# Side-chain replacements in a minibinder for an EfeO-type cupredoxin-like protein

The target is a bacterial EfeO-type cupredoxin-like domain-containing protein.

Target sequence: MPAPLSHGLFVLALWLGLGWATGAHAQAAPAALPTWTIIVKDGVFTPKRLEVPAGQRIKLILKNEGPGPLEFENADLHVEKILAAKAESFVVVKLPAGEHMFVDEFNIATGELLVIAK

Starting minibinder sequence: QRLSPRDQQAIIRYLRRHRIRAGTPRSRLREILRAMAELGIEQSAAFALAWQQAQAEFGDDTDAIEQRLMRRFFGIDDPAAIDRFFRRAFVV

Here is the predicted structure of the unmutated complex.
């Protein structure tokens, strides 16, 4: 259950086999996912608030700059990601429109990230 | 990476003293790691890293993740022994 909605990534990998002159069209390679970086240190997210597009896959890079573990979690979205101290990782999510609170289960008192999907 | 018997007992005592409840593999691993960190057990960093790596390998198979970590750090190989450890450490 590491990914919400768990139905896989629909990144369309296109073979760019343009070995002949069709001239009619060229298929663009799929764009990289829109990406945001979130830093966590001593139970505090930076930024504390983030706006992202709703209804499409996005990438959230997680950088745990703190001395302890991070558990990045939103139970309703089935997102649960563990990071060791000083580690980096990422999650890919597709958020419905609205407000989504992610928490650090190791620092519940301060560890909140509000993600607003529009 | 294996925890000493002294450290294993300290973790159990911490969880009992604080009356920690944990009913899922993920919650048990979280509370074990929290106990290790609070007790200053040096392997807490290695435990968190091993968990992160196991999640990358096993995805959401939290039973497999739990078994991997219990084997590596507590030397407990089989489900019955793991269950016995949890009944000693956690409040029902």
């Amino acid at each position: 259950m590491p990914a919400p909605l768990s139905h896989g990534l629909f990144v369309l990998a296109l073979w760019l086999g343009l070995g002949w002159a069709t001239g009619a069209h060229a298929q663009a390679a799929p764009a990289a996912l829109p990406t945001w970086t979130i830093i966590v240190k001593d139970g505090v997210f930076t930024p504390k608030r983030l706006e992202v597009p709703a209804g499409q896959r996005i990438k959230l890079i997680l950088k745990n700059e703190g001395p302890g573990p991070l558990e990045f979690e939103n139970a309703d979205l089935h997102v649960e990601k563990i990071l060791a101290a000083k580690a980096e990782s990422f999650v890919v999510v597709k958020l419905p429109a609205g407000e989504h609170m992610f928490v650090d289960e190791f620092n519940i008192a301060t560890g909140e990230l509000l993600v607003i999907a529009k | 990476q294996r925890l000493s018997p002294r450290d294993q007992q300290a973790i159990i005592r911490y969880l009992r003293r604080h009356r920690i409840r944990a009913g899922t593999p993920r919650s048990r691993l979280r509370e074990i790691l929290r106990a290790m960190a609070e007790l200053g057990i040096e392997q807490s960093a290695a435990f968190a890293l091993a968990w992160q790596q196991a999640q990358a390998e096993f995805g959401d198979d939290t039973d497999a993740i739990e078994q991997r970590l219990m084997r590596r750090f507590f030397g407990i190989d089989d489900p019955a022994a793991i269950d016995r450890f949890f009944r000693r450490a956690f409040v029902v």

Every structure and outcome described here is inferred by computation, not measured.

## Design 1: R30K

With R30K in helix 2, the binder greatly underperforms the starting design in silico. Its original Arg30 forms a salt bridge with target Glu71 and lies against Glu105 and Phe106. Lysine keeps the charge, yet the variant cannot be placed reliably, suggesting that arginine's reach or flat guanidinium group matters. The starting design remains the incumbent.

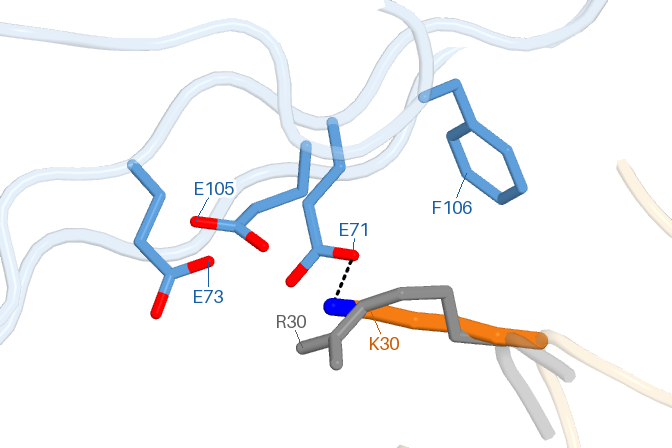
R30K is shown with the old side chain gray, the new one orange, and target Glu71, Glu73, Glu105 and Phe106 blue. Throughout, dashed lines are the polar contacts of just the one model drawn; only those that persist from model to model count as bonds in the text.

## Design 2: R26P and A48I

Combining R26P in helix 2 with A48I in helix 3 gives a design that badly underperforms in silico and is discarded. In the incumbent, Arg26 pairs with target Glu80 and touches Glu71, while binder Ala48 meets target Ala84. Proline removes a charge and isoleucine adds bulk, but without a dependable pose neither can be singled out.

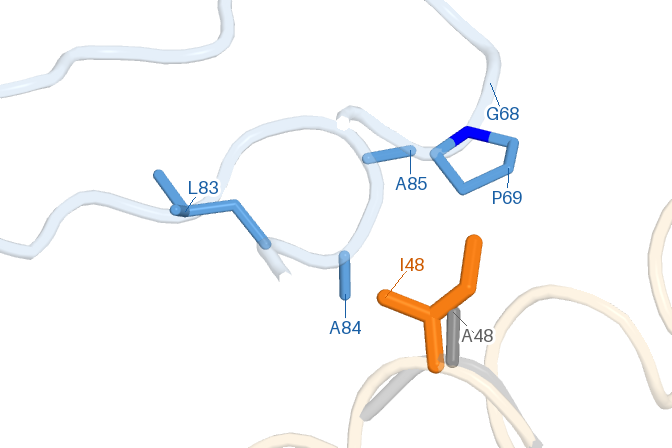
A48I is overlaid on the earlier pose near target Pro69, Leu83 and Ala84.

## Design 3: L49R and T62N

L49R in helix 3 and T62N in helix 4 together outperform the incumbent in silico. Binder Arg49 rests against target Ala84, as leucine did, while binder Asn62 grazes target Glu80, where threonine had no lasting contact. Added positive charge may suit this glutamate-rich site, though the modest contact changes do not settle the cause. Both replacements are carried forward.

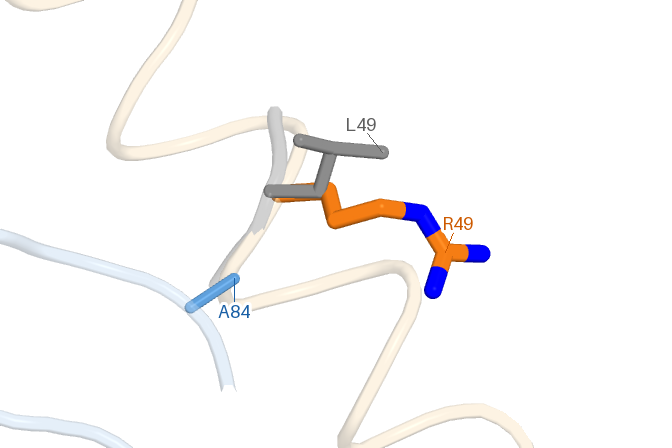
L49R is shown beside target Ala84.

## Design 4: L33S and Q52M

The design bearing L33S in helix 2 and Q52M in helix 3 underperforms in silico. Binder Leu33 touches target Pro69 and Phe106, whereas serine reaches only Phe106. Binder Met52 lies along target Ile82, Leu83, Ala84 and Ala87 but lacks glutamine's hydrogen bond to the Ala84 backbone. Either loss could be responsible, and neither replacement is kept.

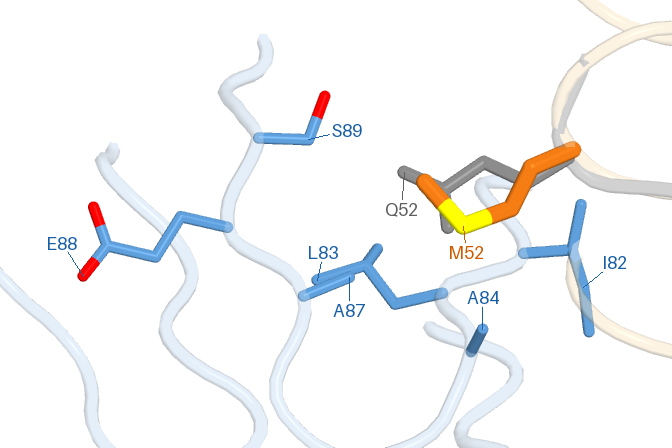
Q52M appears with target Ile82, Leu83, Ala84 and Ala87.

## Design 5: R49F and Q52L

R49F and Q52L, both in helix 3, underperform by a wide margin in silico and are dropped. The incumbent's Arg49 touches target Ala84, and its Gln52 hydrogen-bonds to that residue's backbone. Leucine's side chain cannot make this bond, a plausible cost, but the variant's placement is too uncertain to interpret.

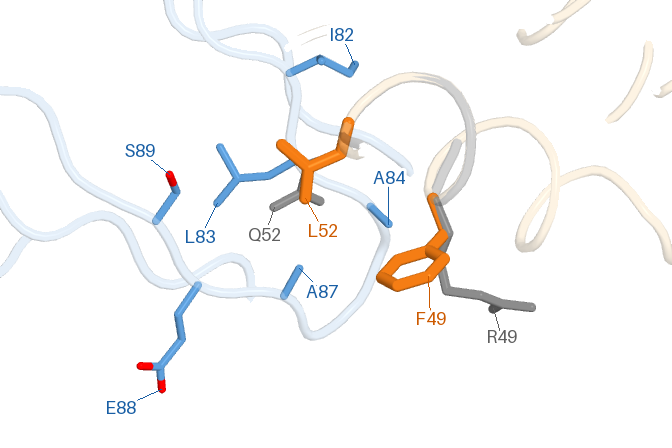
R49F and Q52L are superimposed on the earlier pose beside target Ile82, Leu83 and Ala84.

## Design 6: R30K

Applied to Design 3, R30K again heavily underperforms in silico and is rejected. Binder Lys30 forms salt bridges with target Glu71 and Glu73 and touches Phe106, but loses Glu105. Elsewhere, binder Arg26 no longer rests on target Glu71, nor binder Gln52 on target Leu83. Charge pairing alone apparently cannot reproduce arginine's fit.

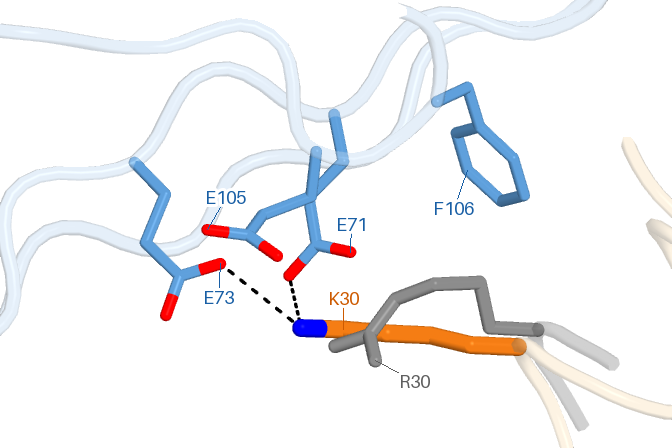
R30K is drawn among target Glu71, Glu73, Glu105 and Phe106.

## Design 7: N62A

The helix 4 replacement N62A underperforms the incumbent in silico. The glancing contact with target Glu80 disappears, and other contacts rearrange: binder Arg49 leaves target Ala84, for example, while binder Arg34 gains target Phe106. Asn62, which is retained, may influence how the binder sits more than its faint contact suggests.

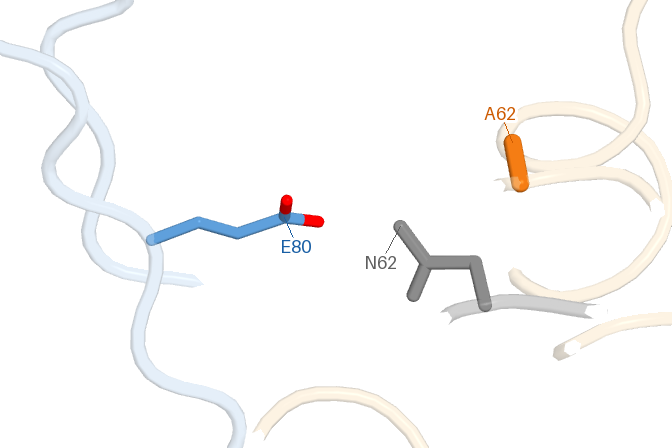
N62A is shown near target Glu80.

## Design 8: Q9R and R87D

With Q9R in helix 1 and R87D in helix 5, the binder underperforms in silico, so the incumbent stands. Neither position makes persistent contact with the target before or after, and binder Arg30 even gains a salt bridge to target Glu73. The contacts do not explain this result.

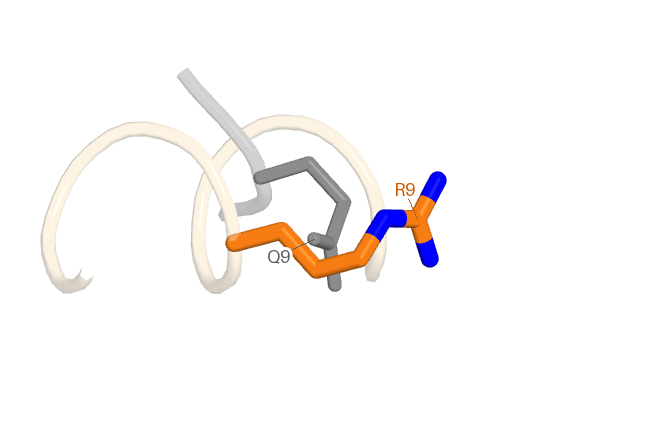
Q9R is shown with no target residue close enough to draw.

## Design 9: A37Q

A37Q, in helix 2, outperforms the incumbent in silico. Binder Ala37 has no stable contact, whereas the longer glutamine reaches Pro69 in a target loop. Its methylene groups may cover part of the proline ring, extending the patch that binder Leu33 already touches. This design becomes the incumbent.

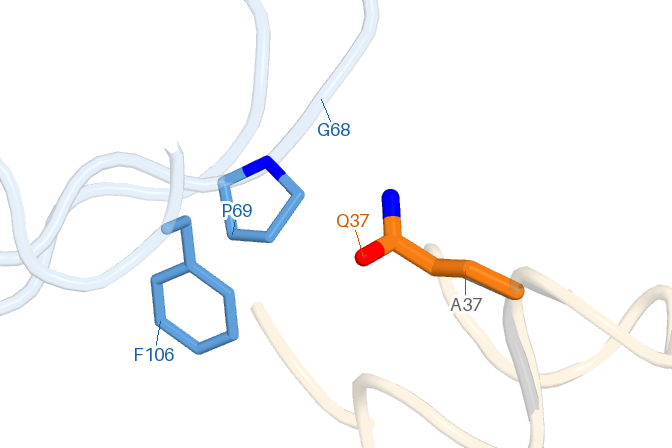
A37Q appears near target Gly68, Pro69 and Phe106, with the old binder overlaid on the new pose.

## Design 10: R34G and A48S

Pairing R34G in helix 2 with A48S in helix 3 makes the binder underperform severely in silico. Glycine loses the hydrogen bond from binder Arg34 to the backbone of target Glu105 and may loosen the helix. Binder Ser48 still meets target Ala84, but brings a hydroxyl to a nonpolar contact. Either change could contribute, and both are abandoned.

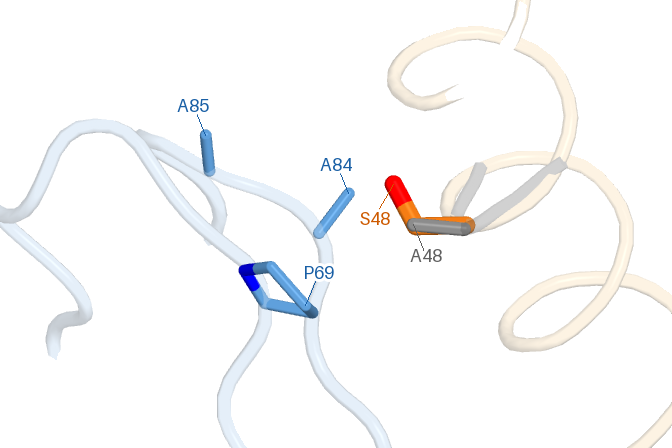
A48S is drawn with target Pro69, Ala84 and Ala85.

## Design 11: R26P

On its own, R26P roughly matches the incumbent in silico and is not adopted. Binder Arg26 here forms salt bridges with target Glu71, Glu73 and Glu80, while proline merely brushes Glu80. Those bridges seem dispensable, perhaps because shedding water offsets their attraction. Suspicion in Design 2 therefore shifts toward A48I, although the background differs.

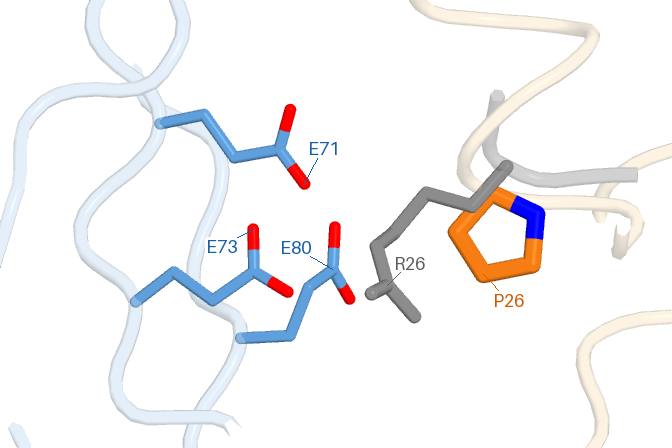
R26P is shown with target Glu71, Glu73 and Glu80.

## Design 12: Q37R and A56D

The design combining Q37R in helix 2 and A56D in helix 3 outperforms in silico. Binder Arg37 keeps glutamine's contact with target Pro69, and position 56 has no steady partner in either form. Binder Gln55 loses its hydrogen bond to the backbone of target Glu80. These contacts leave the gain unexplained. Both replacements enter the new incumbent.

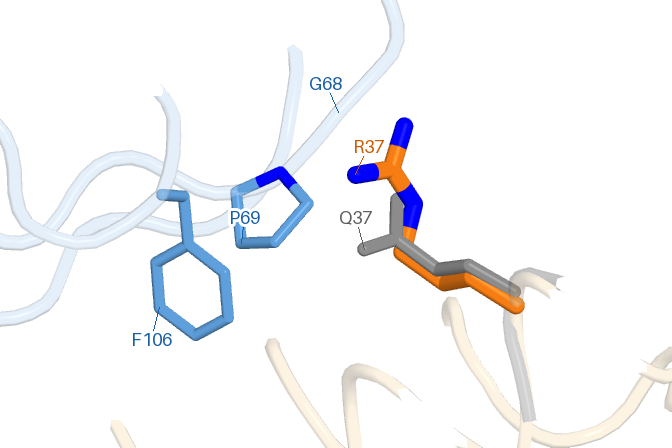
Q37R appears beside target Gly68, Pro69 and Phe106.

## Design 13: A48I and R49L

The adjacent helix 3 replacements A48I and R49L greatly underperform in silico and are set aside. Binder Ile48 touches target Pro69 and Ile82 as well as Ala84, but binder Leu49 loses arginine's contact with Ala84. The branched isoleucine may hinder close seating of the helix, though reverting position 49 could also be costly.

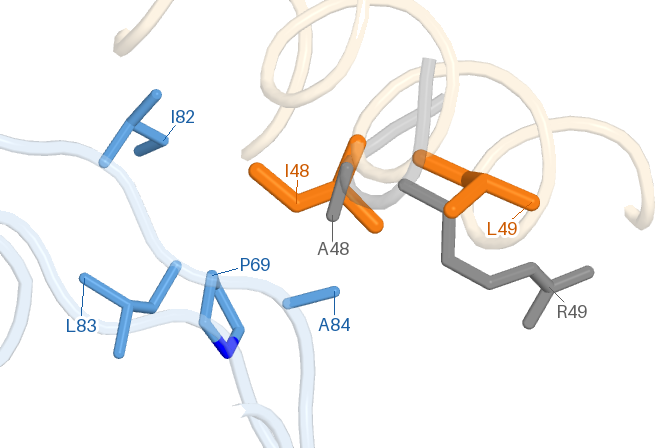
A48I and R49L are shown with target Pro69, Ile82, Leu83 and Ala84.

## Design 14: R34L and R49M

R34L in helix 2 with R49M in helix 3 underperforms in silico, leaving the incumbent unchanged. Binder Leu34 trades the hydrogen bond to the target's Glu105 backbone for contact with Phe106, and binder Met49 only skims target Ala84. Binder Arg30 loses its bridge to target Glu73, while binder Gln55 regains the target's Glu80 backbone. The new contacts apparently fail to compensate.

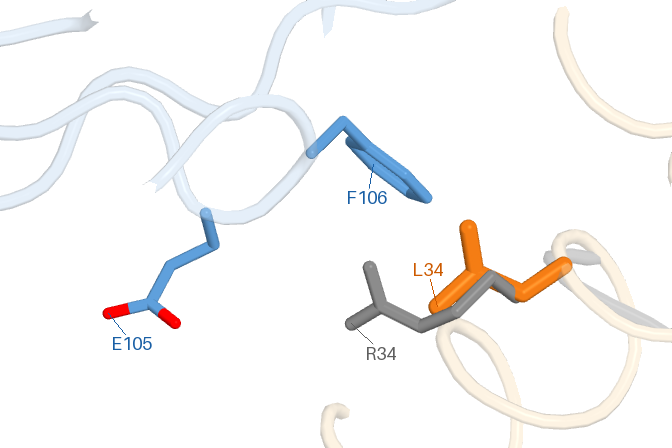
R34L is drawn beside target Glu105 and Phe106.

## Design 15: L33M

With L33M in helix 2, the design underperforms in silico. Methionine touches target Pro69 and Phe106 just as leucine does, so the contacts offer no explanation. Leucine, which stays, may fit these rings better or lose less flexibility on binding.

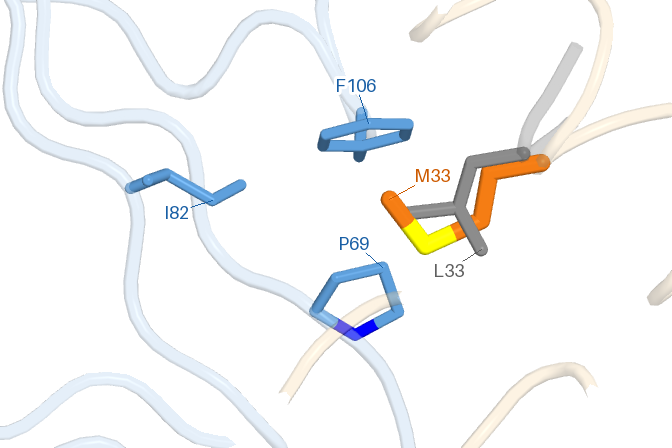
L33M appears among target Pro69, Ile82 and Phe106.

## Design 16: R30K and L33I

Together, the helix 2 replacements R30K and L33I underperform markedly in silico, falling far behind the incumbent. Binder Ile33 retains target Pro69 and Phe106. Binder Lys30 keeps the salt bridges to target Glu71 and Glu73 and adds Glu105. The outcome echoes the earlier lysine designs, although isoleucine may contribute. Neither is kept.

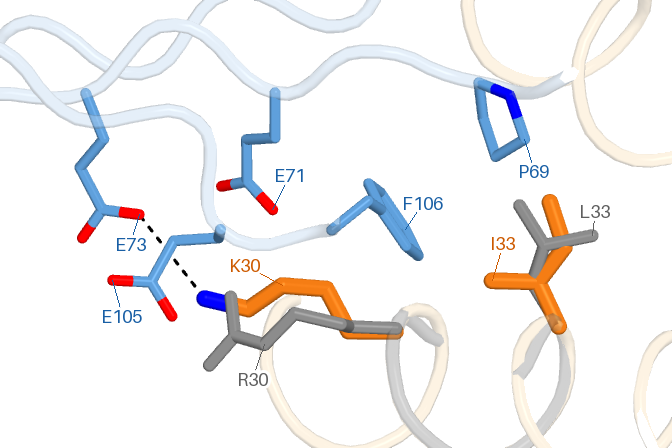
R30K and L33I are shown with target Pro69, Glu71, Glu73, Glu105 and Phe106.

## Design 17: R26A and Q55E

R26A in helix 2 combined with Q55E in helix 3 severely underperforms in silico and is discarded. No trustworthy pose emerges. The incumbent's Arg26 pairs with target Glu71 and Glu80, while its Gln55 lies against target Lys81 and Ile82 and hydrogen-bonds to the Ile82 backbone. Since R26P was tolerated, Q55E is the likelier cause, though untested alone: glutamate lacks the amide donor and brings negative charge to an acidic surface.

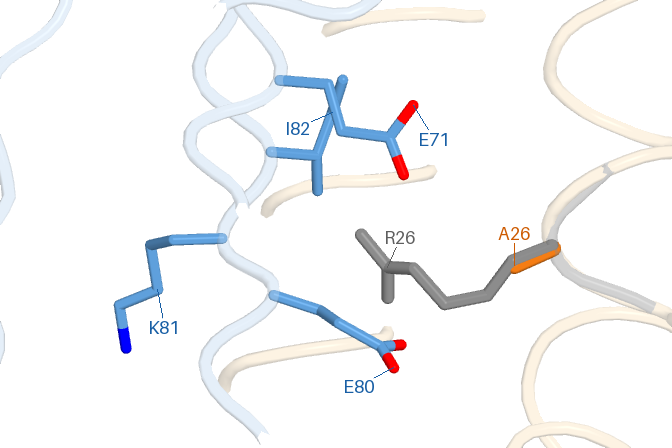
R26A is overlaid on the earlier pose near target Glu71, Glu80, Lys81 and Ile82.

## What this target wants from a binder

Design 12 is the best overall. Carrying A37R, L49R, A56D and T62N, it far outperforms the starting design in silico, and its interface is predicted with confidence.

Final sequence: QRLSPRDQQAIIRYLRRHRIRAGTPRSRLREILRAMRELGIEQSAAFARAWQQAQDEFGDDNDAIEQRLMRRFFGIDDPAAIDRFFRRAFVV

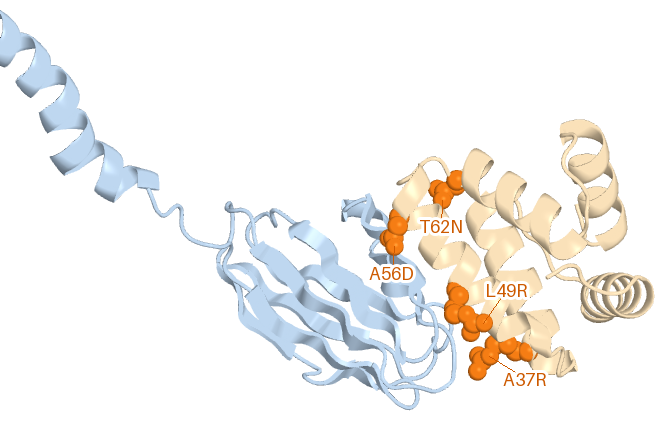
The final complex shows the target in pale blue and the binder in pale orange, with side chains that differ from the start as orange spheres.

On binder helix 2, the predictions most clearly favor arginine at position 30, facing target Glu71, Glu73, Glu105 and Phe106. They also favor leucine at 33, against target Pro69 and Phe106, and a long polar side chain at 37 that reaches Pro69. Binder Arg34 bonds to the target's Glu105 backbone and appears worth keeping, whereas binder Arg26 seems replaceable despite its salt bridges.

On helix 3, the favored binder places small Ala48 and long Arg49 against target Ala84, and aromatic Trp51, never varied, against target Ile82. Its Gln52 and Gln55 supply amides for hydrogen bonds to the target backbone at Ile82, Ala84 and Glu88. The preferences at positions 34, 48, 49, 52 and 55 rest on paired replacements and are less certain. On helix 4, asparagine is favored over alanine at 62.

The predictions argue against lysine at 30 and methionine at 33 and, more tentatively, against enlarging Ala48, making positions 34, 49 or 52 hydrophobic, or placing an acid at 55.